User: The target is a type II toxin-antitoxin system RelE family toxin from Abiotrophia.

Target sequence: MRQIQYSKDAFKFLKKQSKQDSARIISAIERKLPDEDDGPLIGHPPFRKLRVGNFRVIYVNNDVIEIVNIGNRGEIYRRIP

Starting antibody Fv, numbered sequentially along each chain: VH: QVQLVQSGAEVKKPGSSVKVSCKASGGTFDISAASWVRQAPGQGLEWMGWILVFIDRINYAQKFQGRVIITADESSNTAYMELNSLKSEDTAVYYCAKSNDAGKWWDIRELASELEIWGQGTMVTVSS VL: DIVLTQTPLSLPVSLGDQASISCRSSQSLVDSNGNNNLHWYLQKPGQSPKLLIYKVSNRLSGVPDRFSGSGSGTDFTLKISRVEAEDLGVYFCSQLDDSGTVTFGAGTKLELK

Structure prediction before any mutation:
């Protein structure tokens, strides 16, 4: 399994969710990334995305999988540069 | 800066159970695993398991699977290890330990193995 | 489970000696990202273990530079360039595998001749 690092912003979001939702998001990240993602974040290289129900994960696939941000559908795109 | 304070020593009879507590002080278990390691007199360190309190993910050492129950209570910042069906060979000092918090990035799995902060240990003596 | 074999089990030294402690794993400790998750602890008599070195060669803050770790794959070494009295005790290597299982070596007791 690839090494995965979570940003402070991603972690802060996870802390606000229920344990069940956070566990589900983290499990999906660990199980699917990088091979089973939902493609690039259009207009924002090198970012890629993963859908987990109504949650969205924005990440970069470097030597390490870097989880840059996690948010609710729609809300997460407001914070992308 | 986080300190781990464990419950006091216990003397137990064979066949009984013990539950050792480990309270985080000056912080929380938040993102770190609470790990349990024991040491019989004159022996080495033996990992028992860890709990990632944040999402209640638990991993037990195969040797203790079925006899150990590791839990946590977030409201009290306390992790617990319960060992059932005690035998004389379970006489040991039981430690809780955790990693230090990560800096800019954190890796959940590494937080279970780089055990920087240790409790004072809890002696459990099993004798008739 | 990954077995860690430490040699020697007892290492008698004089103060000022160099000391070298080996840890050999039953499987490669290189994870899927190329990291070796091999750590070293010191336990002094009557004390809890203390982390010295993480991921083979990274000294924890406050650990003297006379301690160094090296190795990769299955063979790892902890060296102490000049043993001091405060270095005496039992040294343990440990590892984390990809499943999240932790194991320890049996320990190496560093003691005065």
């Amino acid at each position: 399994m690839r090494q995965i690092q979570y940003s402070k912003d991603a972690f802060k979001f996870l802390k606000k969710q229920s344990k069940q939702d956070s566990a589900r998001i983290i499990s999906a990240i660990e199980r699917k990334l990088p091979d089973e993602d939902d493609g690039p974040l259009i207009g924002h290289p090198p970012f890629r995305k993963l859908r987990v129900g109504n949650f969205r994960v924005i990440y970069v696939n470097n030597d390490v999988i870097e989880i840059v941000n996690i948010g609710n559908r729609g809300e997460i795109y407001r914070r992308i540069p | 800066q986080v300190q781990l304070v464990q419950s006091g020593a216990e003397v137990k009879k064979p066949g009984s159970s013990v539950k050792v507590s480990c309270k985080a002080s000056g912080g929380t278990f938040d993102i770190s695993a609470a790990s349990w390691v024991r040491q019989a007199p004159g022996q080495g360190l033996e990992w028992m398991g860890w709990i990632l309190v944040f999402i209640d993910r638990i991993n037990y050492a195969q040797k203790f699977q079925g006899r150990v129950i590791i839990t946590a209570d977030e409201s009290s910042n306390t992790a617990y290890m319960e060992l059932n069906s005690l035998k004389s060979e379970d006489t040991a000092v039981y430690y809780c330990a955790k990693s230090n918090d990560a800096g800019k990035w954190w890796d959940i799995r590494e937080l279970a193995s780089e055990l920087e902060i240790w409790g004072q240990g809890t002696m459990v003596t099993v004798s008739s | 489970d990954i077995v860690l074999t430490q040699t020697p089990l007892s290492l008698p030294v004089s103060l000022g000696d160099q000391a070298s402690i080996s840890c050999r794993s039953s499987q490669s400790l290189v994870d899927s990202n190329g990291n070796n998750n091999l750590h070293w602890y010191l336990q002094k008599p009557g004390q809890s273990p203390k982390l010295l070195i993480y991921k083979v060669s990274n000294r924890l803050s406050g650990v003297p530079d006379r301690f160094s770790g090296s190795g990769s794959g299955t063979d790892f070494t902890l060296k102490i360039s000049r043993v001091e009295a405060e270095d005496l005790g039992v040294y343990f290597c440990s590892q984390l595998d990809d499943s999240g299982t932790v194991t320890f070596g049996a320990g190496t007791k560093l003691e005065l001749k």

All structures here, and all verdicts on binding, are computed rather than measured.

What does VH R57→I do?

Reply: VH R57, in CDR-H2, forms a salt bridge with target E30. The mutation is predicted to impair binding severely. No reliable pose emerges, possibly because isoleucine cannot pair with the glutamate.

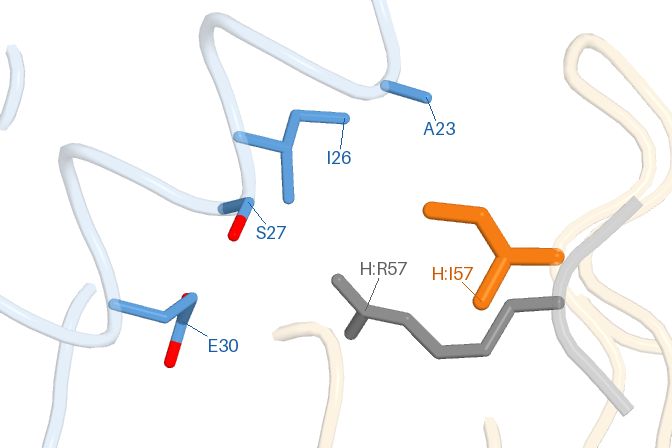
VH R57→I near target I26 and E30, with old side chains gray, new ones orange and target residues blue. The close-ups each come from a single predicted structure, whose polar contacts are dashed; a bond that most other predictions lack is treated as absent in the text.

User: What about VH F54→L/I55→L?

Reply: In CDR-H2, F54 packs against target F11, L14, K15, S22 and I26, and I55 against target S22, A23 and I26. This mutant is predicted to bind far worse, with no convincing placement. Both leucines are hydrophobic, so shape probably matters too.

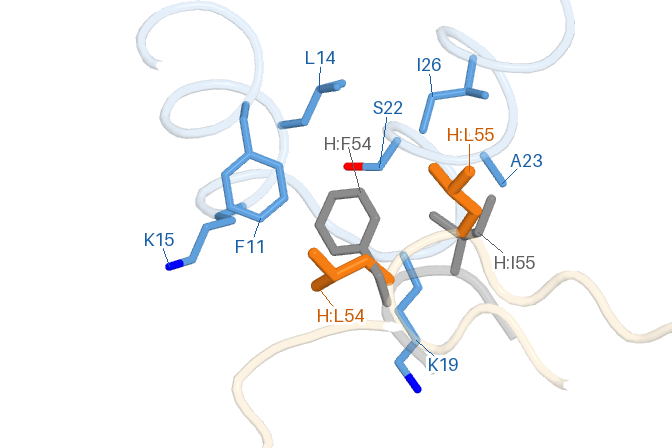
VH F54→L/I55→L laid onto the parent pose, near target F11, S22 and I26.

User: And VH V53→K?

Reply: This CDR-H2 valine hydrogen-bonds through its backbone to target K19. The change is predicted to be very harmful. The pose is uncertain, but a positive charge beside K19 may be repelled.

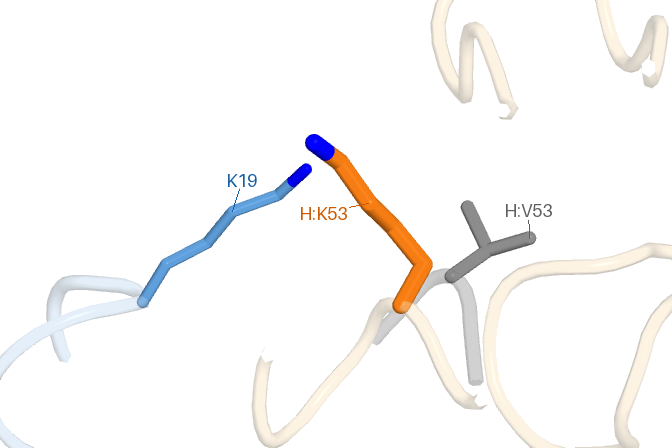
VH V53→K laid onto the parent pose, near target K19.

User: How does VH D30→W/V53→Q fare?

Reply: D30, in CDR-H1, makes a salt bridge with target K15, while V53 has its backbone bond to target K19. Predicted binding is much worse, and no pose is trustworthy. The lost charge pair or longer side chains could be responsible.

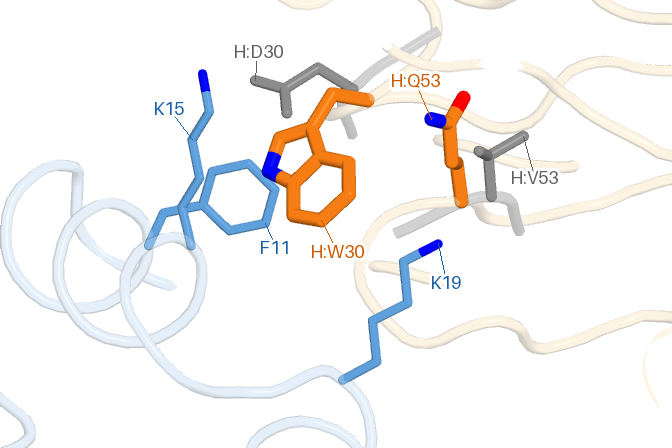
VH D30→W/V53→Q near target F11, K15 and K19.

User: What happens with VH W106→Y/VL N33→L?

Reply: VH W106, in CDR-H3, bonds backbone to backbone with target Y6 and packs on target Y6 and F11. VL N33, in CDR-L1, touches target Q3. The pair is predicted to improve binding, so this mutant becomes the parent sequence.

The tyrosine keeps the backbone bond and packs on target K8 and F11, while the leucine touches target Q3 and V64. VH K104 gains a backbone bond with target K8, and VH I108 and L111 reach target F11, though VH F54 loses some packing. The smaller ring may let CDR-H3 settle closer, but either mutation could drive the gain.

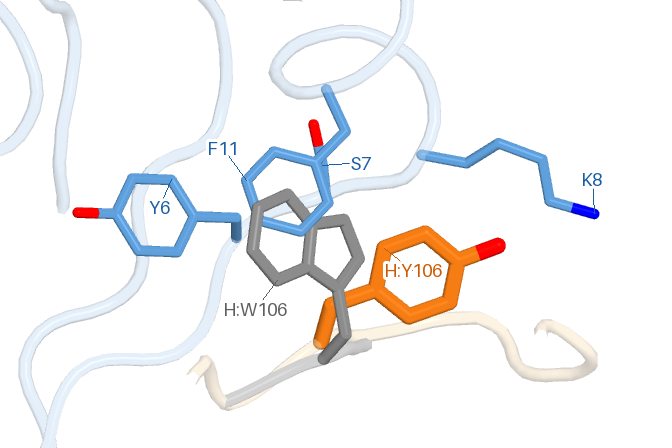
VH W106→Y near target Y6, K8 and F11.

User: What about VH F54→Q/I55→L?

Reply: F54 now rests on target F11 and I26, and I55 on target S22, A23 and I26. The mutations are predicted to impair binding greatly, leaving no dependable pose. Polar glutamine probably substitutes poorly for the ring, though the leucine may also contribute.

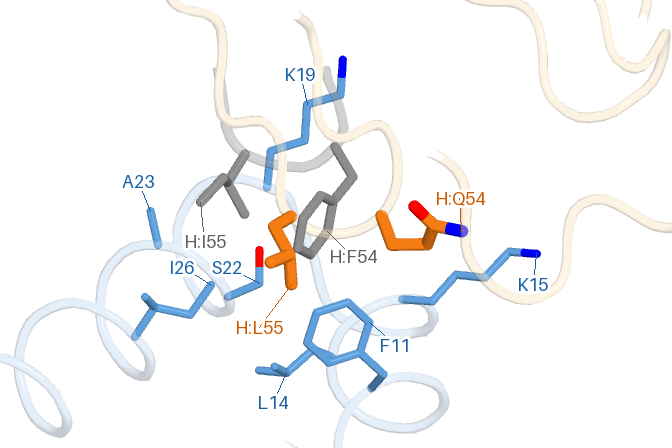
VH F54→Q/I55→L near target F11, A23 and I26.

User: And VH R57→F/D107→Y?

Reply: R57 pairs with target E30, and D107, in CDR-H3, hydrogen-bonds to target Q3. This mutant is predicted to bind worse. The pose shifts: the phenylalanine packs on target A23 and I26, and the tyrosine lies along target Q3, I4 and Q5, hydrogen-bonding to Q5. The E30 salt bridge goes, and VH E74 replaces VH D30 as the partner of target K15. The new packing apparently cannot repay the lost polar contacts.

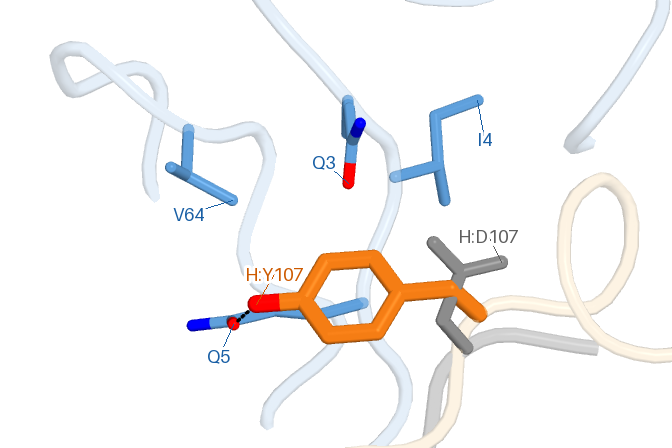
VH D107→Y near target Q3, I4 and Q5.

User: What does VH F54→Y/I55→T do?

Reply: These residues cover the patch around target F11, A23 and I26. The pair is predicted to be very harmful, and the binder cannot be placed reliably. Each mutation adds a hydroxyl, which may be costly to bury there.

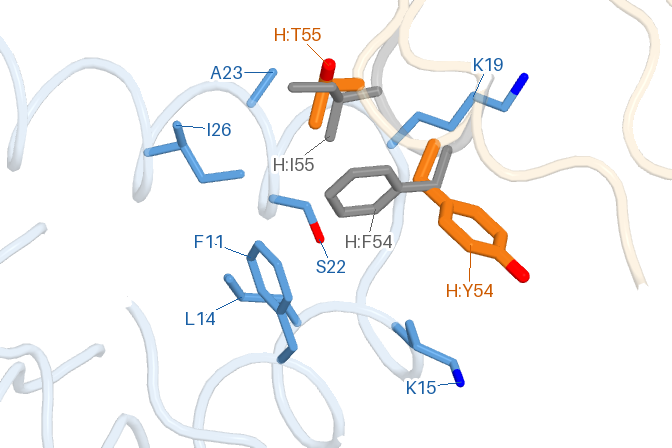
VH F54→Y/I55→T laid onto the parent pose, near target F11, A23 and I26.

User: How about VH I108→Q?

Reply: This CDR-H3 isoleucine sits against target Y6, F11 and I26. Predicted binding becomes far worse. There is no credible pose, but an amide would probably find few partners among these largely nonpolar side chains.

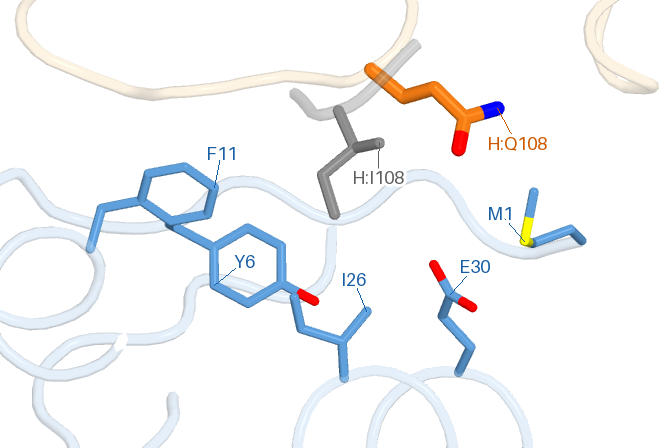
VH I108→Q near target Y6, F11 and I26.

User: And VH I55→R?

Reply: I55 lies on the helix bearing target S22, A23 and I26. Arginine is predicted to impair binding severely, with no clear pose. The site probably needs a compact, well-fitting hydrophobic side chain.

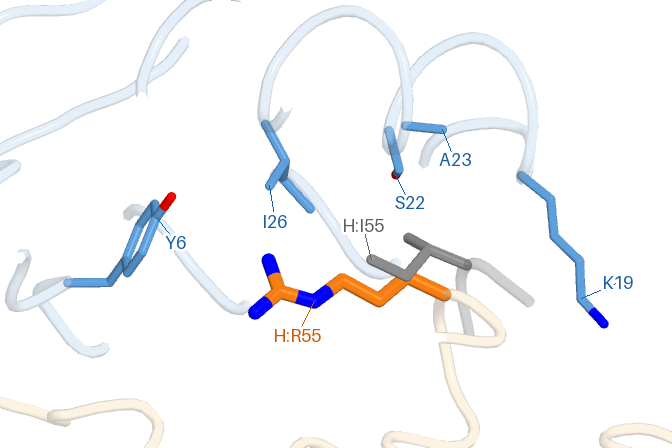
VH I55→R near target S22, A23 and I26.

User: What happens with VH K104→E/VL S32→Q?

Reply: VH K104, in CDR-H3, has its backbone bond with target K8. VL S32, in CDR-L1, touches target Q3 and hydrogen-bonds to it through the backbone. The pair is predicted to be helpful and enters the parent sequence.

Both bonds persist, and the glutamine also packs on target R2 and hydrogen-bonds to the backbone of target M1 and Q3. Its longer reach may help, as may a negative charge near K8, although no salt bridge appears.

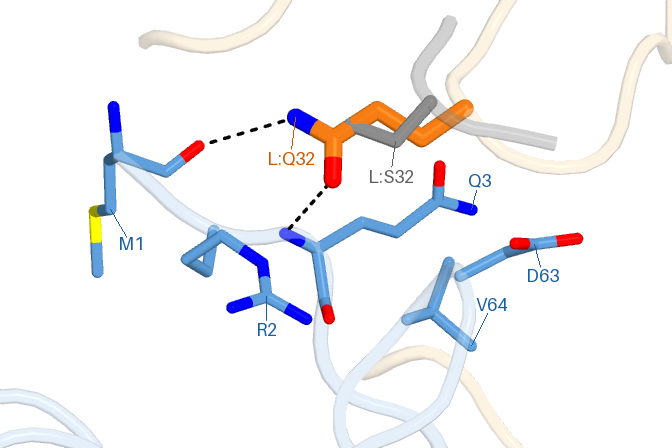
VL S32→Q near target M1, R2 and Q3.

User: What about VL L33→D?

Reply: The leucine currently touches target Q5 and V64. This mutant is predicted to bind better and becomes the parent sequence. The aspartate packs on target R2 and Q3, forming a salt bridge with R2 and a hydrogen bond to the Q3 backbone. VH E110 gains a bond to target Q3 as VL D31 and Q32 lose bonds there. Charge pairing seems to suit this spot better than hydrophobic packing.

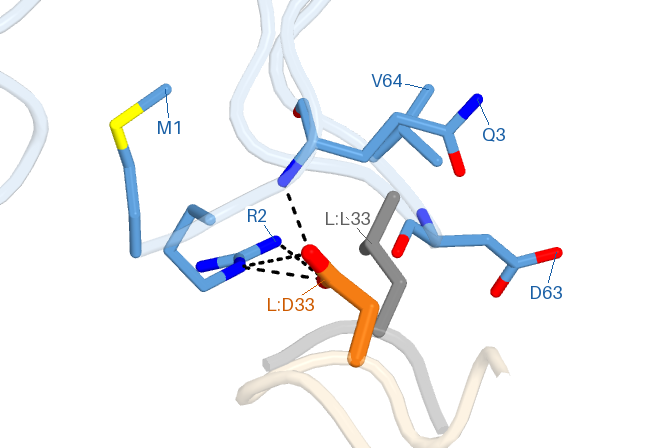
VL L33→D near target R2, Q3 and V64, with the old binder laid onto the new pose.

User: And VH W105→S/VL D31→Y?

Reply: VH W105, in CDR-H3, spans target Q5, Y6, S7 and E66, whereas VL D31, in CDR-L1, only grazes target M1. The mutations are predicted to be harmful. Serine scarcely reaches the strand, and the tyrosine packs on target Q3, which loses its bond to VH E110. Removing the broad indole ring is a plausible cause.

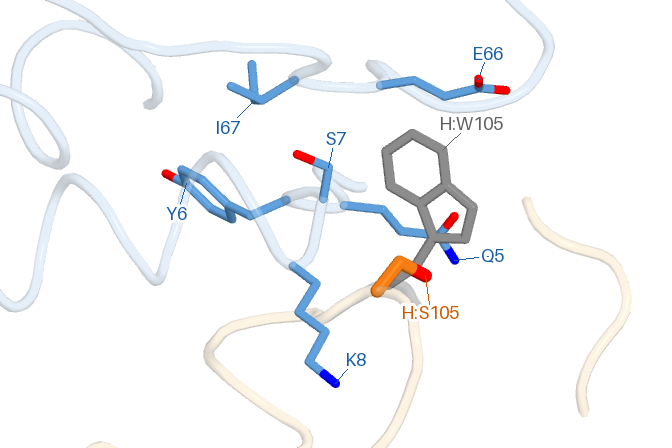
VH W105→S near target Q5, Y6, S7 and E66.

User: How does VH D107→S/VL Q32→S fare?

Reply: VH D107 hydrogen-bonds to target Q3, and VL Q32 to the backbone of target M1 and R2, also packing on M1. Predicted binding is worse. VH S107 just brushes target I4, VL S32 keeps only the M1 bond, and VH E110 releases target Q3. The serines seem too short to sustain this network.

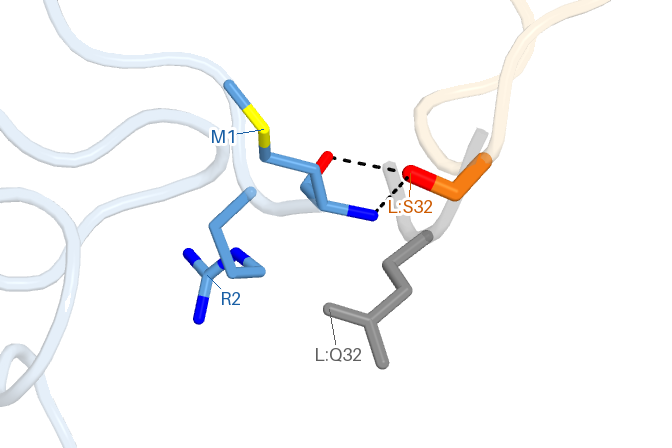
VL Q32→S near target M1 and R2.

User: What about VH G103→P/D107→F?

Reply: G103, in CDR-H3, hardly contacts target K8, and D107 bonds to target Q3. This mutant is predicted to bind far worse. Proline remains peripheral, while phenylalanine packs on target Q3, I4, Q5 and V64. The added packing does not explain the drop; lost bonds from VH D107 and E110 to Q3, or proline straining the loop, might.

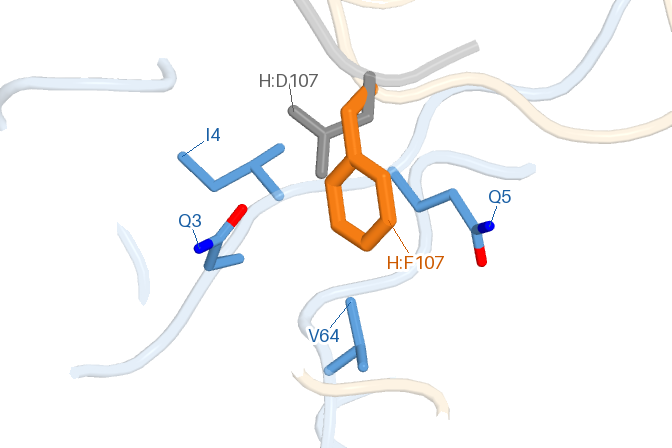
VH D107→F near target Q3, I4, Q5 and V64.

User: And VL Q32→S/N35→T?

Reply: In CDR-L1, Q32 holds the backbone of target M1 and R2, and N35 hydrogen-bonds to target Q3. The pair is predicted to impair binding. Serine bonds to the Q3 backbone instead, threonine makes no lasting contact, and VL D33 loses both its salt bridge and its hydrogen bond. These neighbors may help position the aspartate.

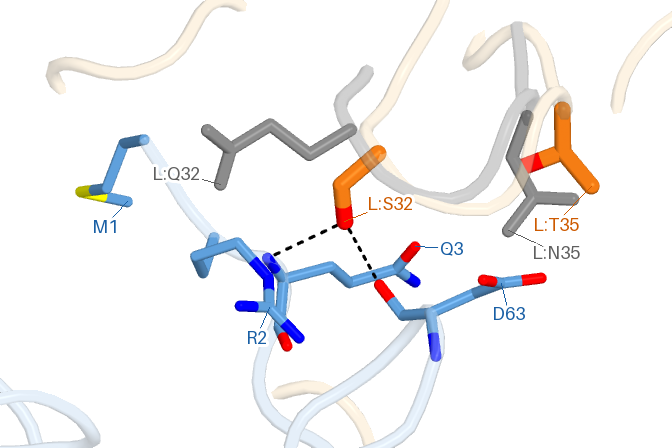
VL Q32→S/N35→T near target M1, R2 and Q3, with the old binder laid onto the new pose.

User: Which design comes out best?

Reply: The one carrying VH K104→E/W106→Y and VL S32→Q/N33→D, the last by way of leucine. It is predicted to bind far better than the starting Fv, with moderate confidence in the modelled interface.

Its sequence: VH: QVQLVQSGAEVKKPGSSVKVSCKASGGTFDISAASWVRQAPGQGLEWMGWILVFIDRINYAQKFQGRVIITADESSNTAYMELNSLKSEDTAVYYCAKSNDAGEWYDIRELASELEIWGQGTMVTVSS VL: DIVLTQTPLSLPVSLGDQASISCRSSQSLVDQDGNNNLHWYLQKPGQSPKLLIYKVSNRLSGVPDRFSGSGSGTDFTLKISRVEAEDLGVYFCSQLDDSGTVTFGAGTKLELK

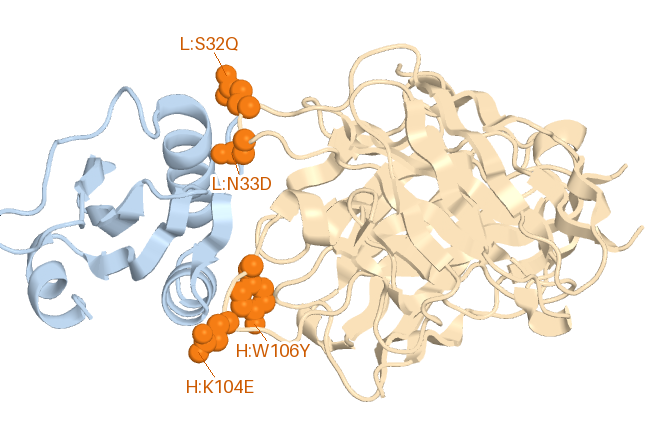
The final complex, with the target pale blue, the binder pale orange and side chains that differ from the start as orange spheres.

User: What does this target want from a binder?

Reply: The predictions favor hydrophobic cover for the patch around target F11 and I26, supplied by VH F54, I55 and I108. Along target Q5 to K8, they favor aromatic VH W105 and Y106, with backbone bonds from VH 104 and 106.

Around that core, they favor complementary charges: VH D30 for target K15, VH D56 and framework E74 for target K19, VH R57 for target E30, and VL D33 for target R2. The target's N-terminus suits hydrogen-bonding side chains such as VL Q32 and N35 and VH D107 and E110.

They disfavor polar residues in the hydrophobic patch, longer polar side chains at VH 53, and trading polar contacts for aromatic bulk. Many of these preferences rest on paired mutations or untested positions; the most direct evidence is for VH V53, I55, R57 and I108, and VL D33.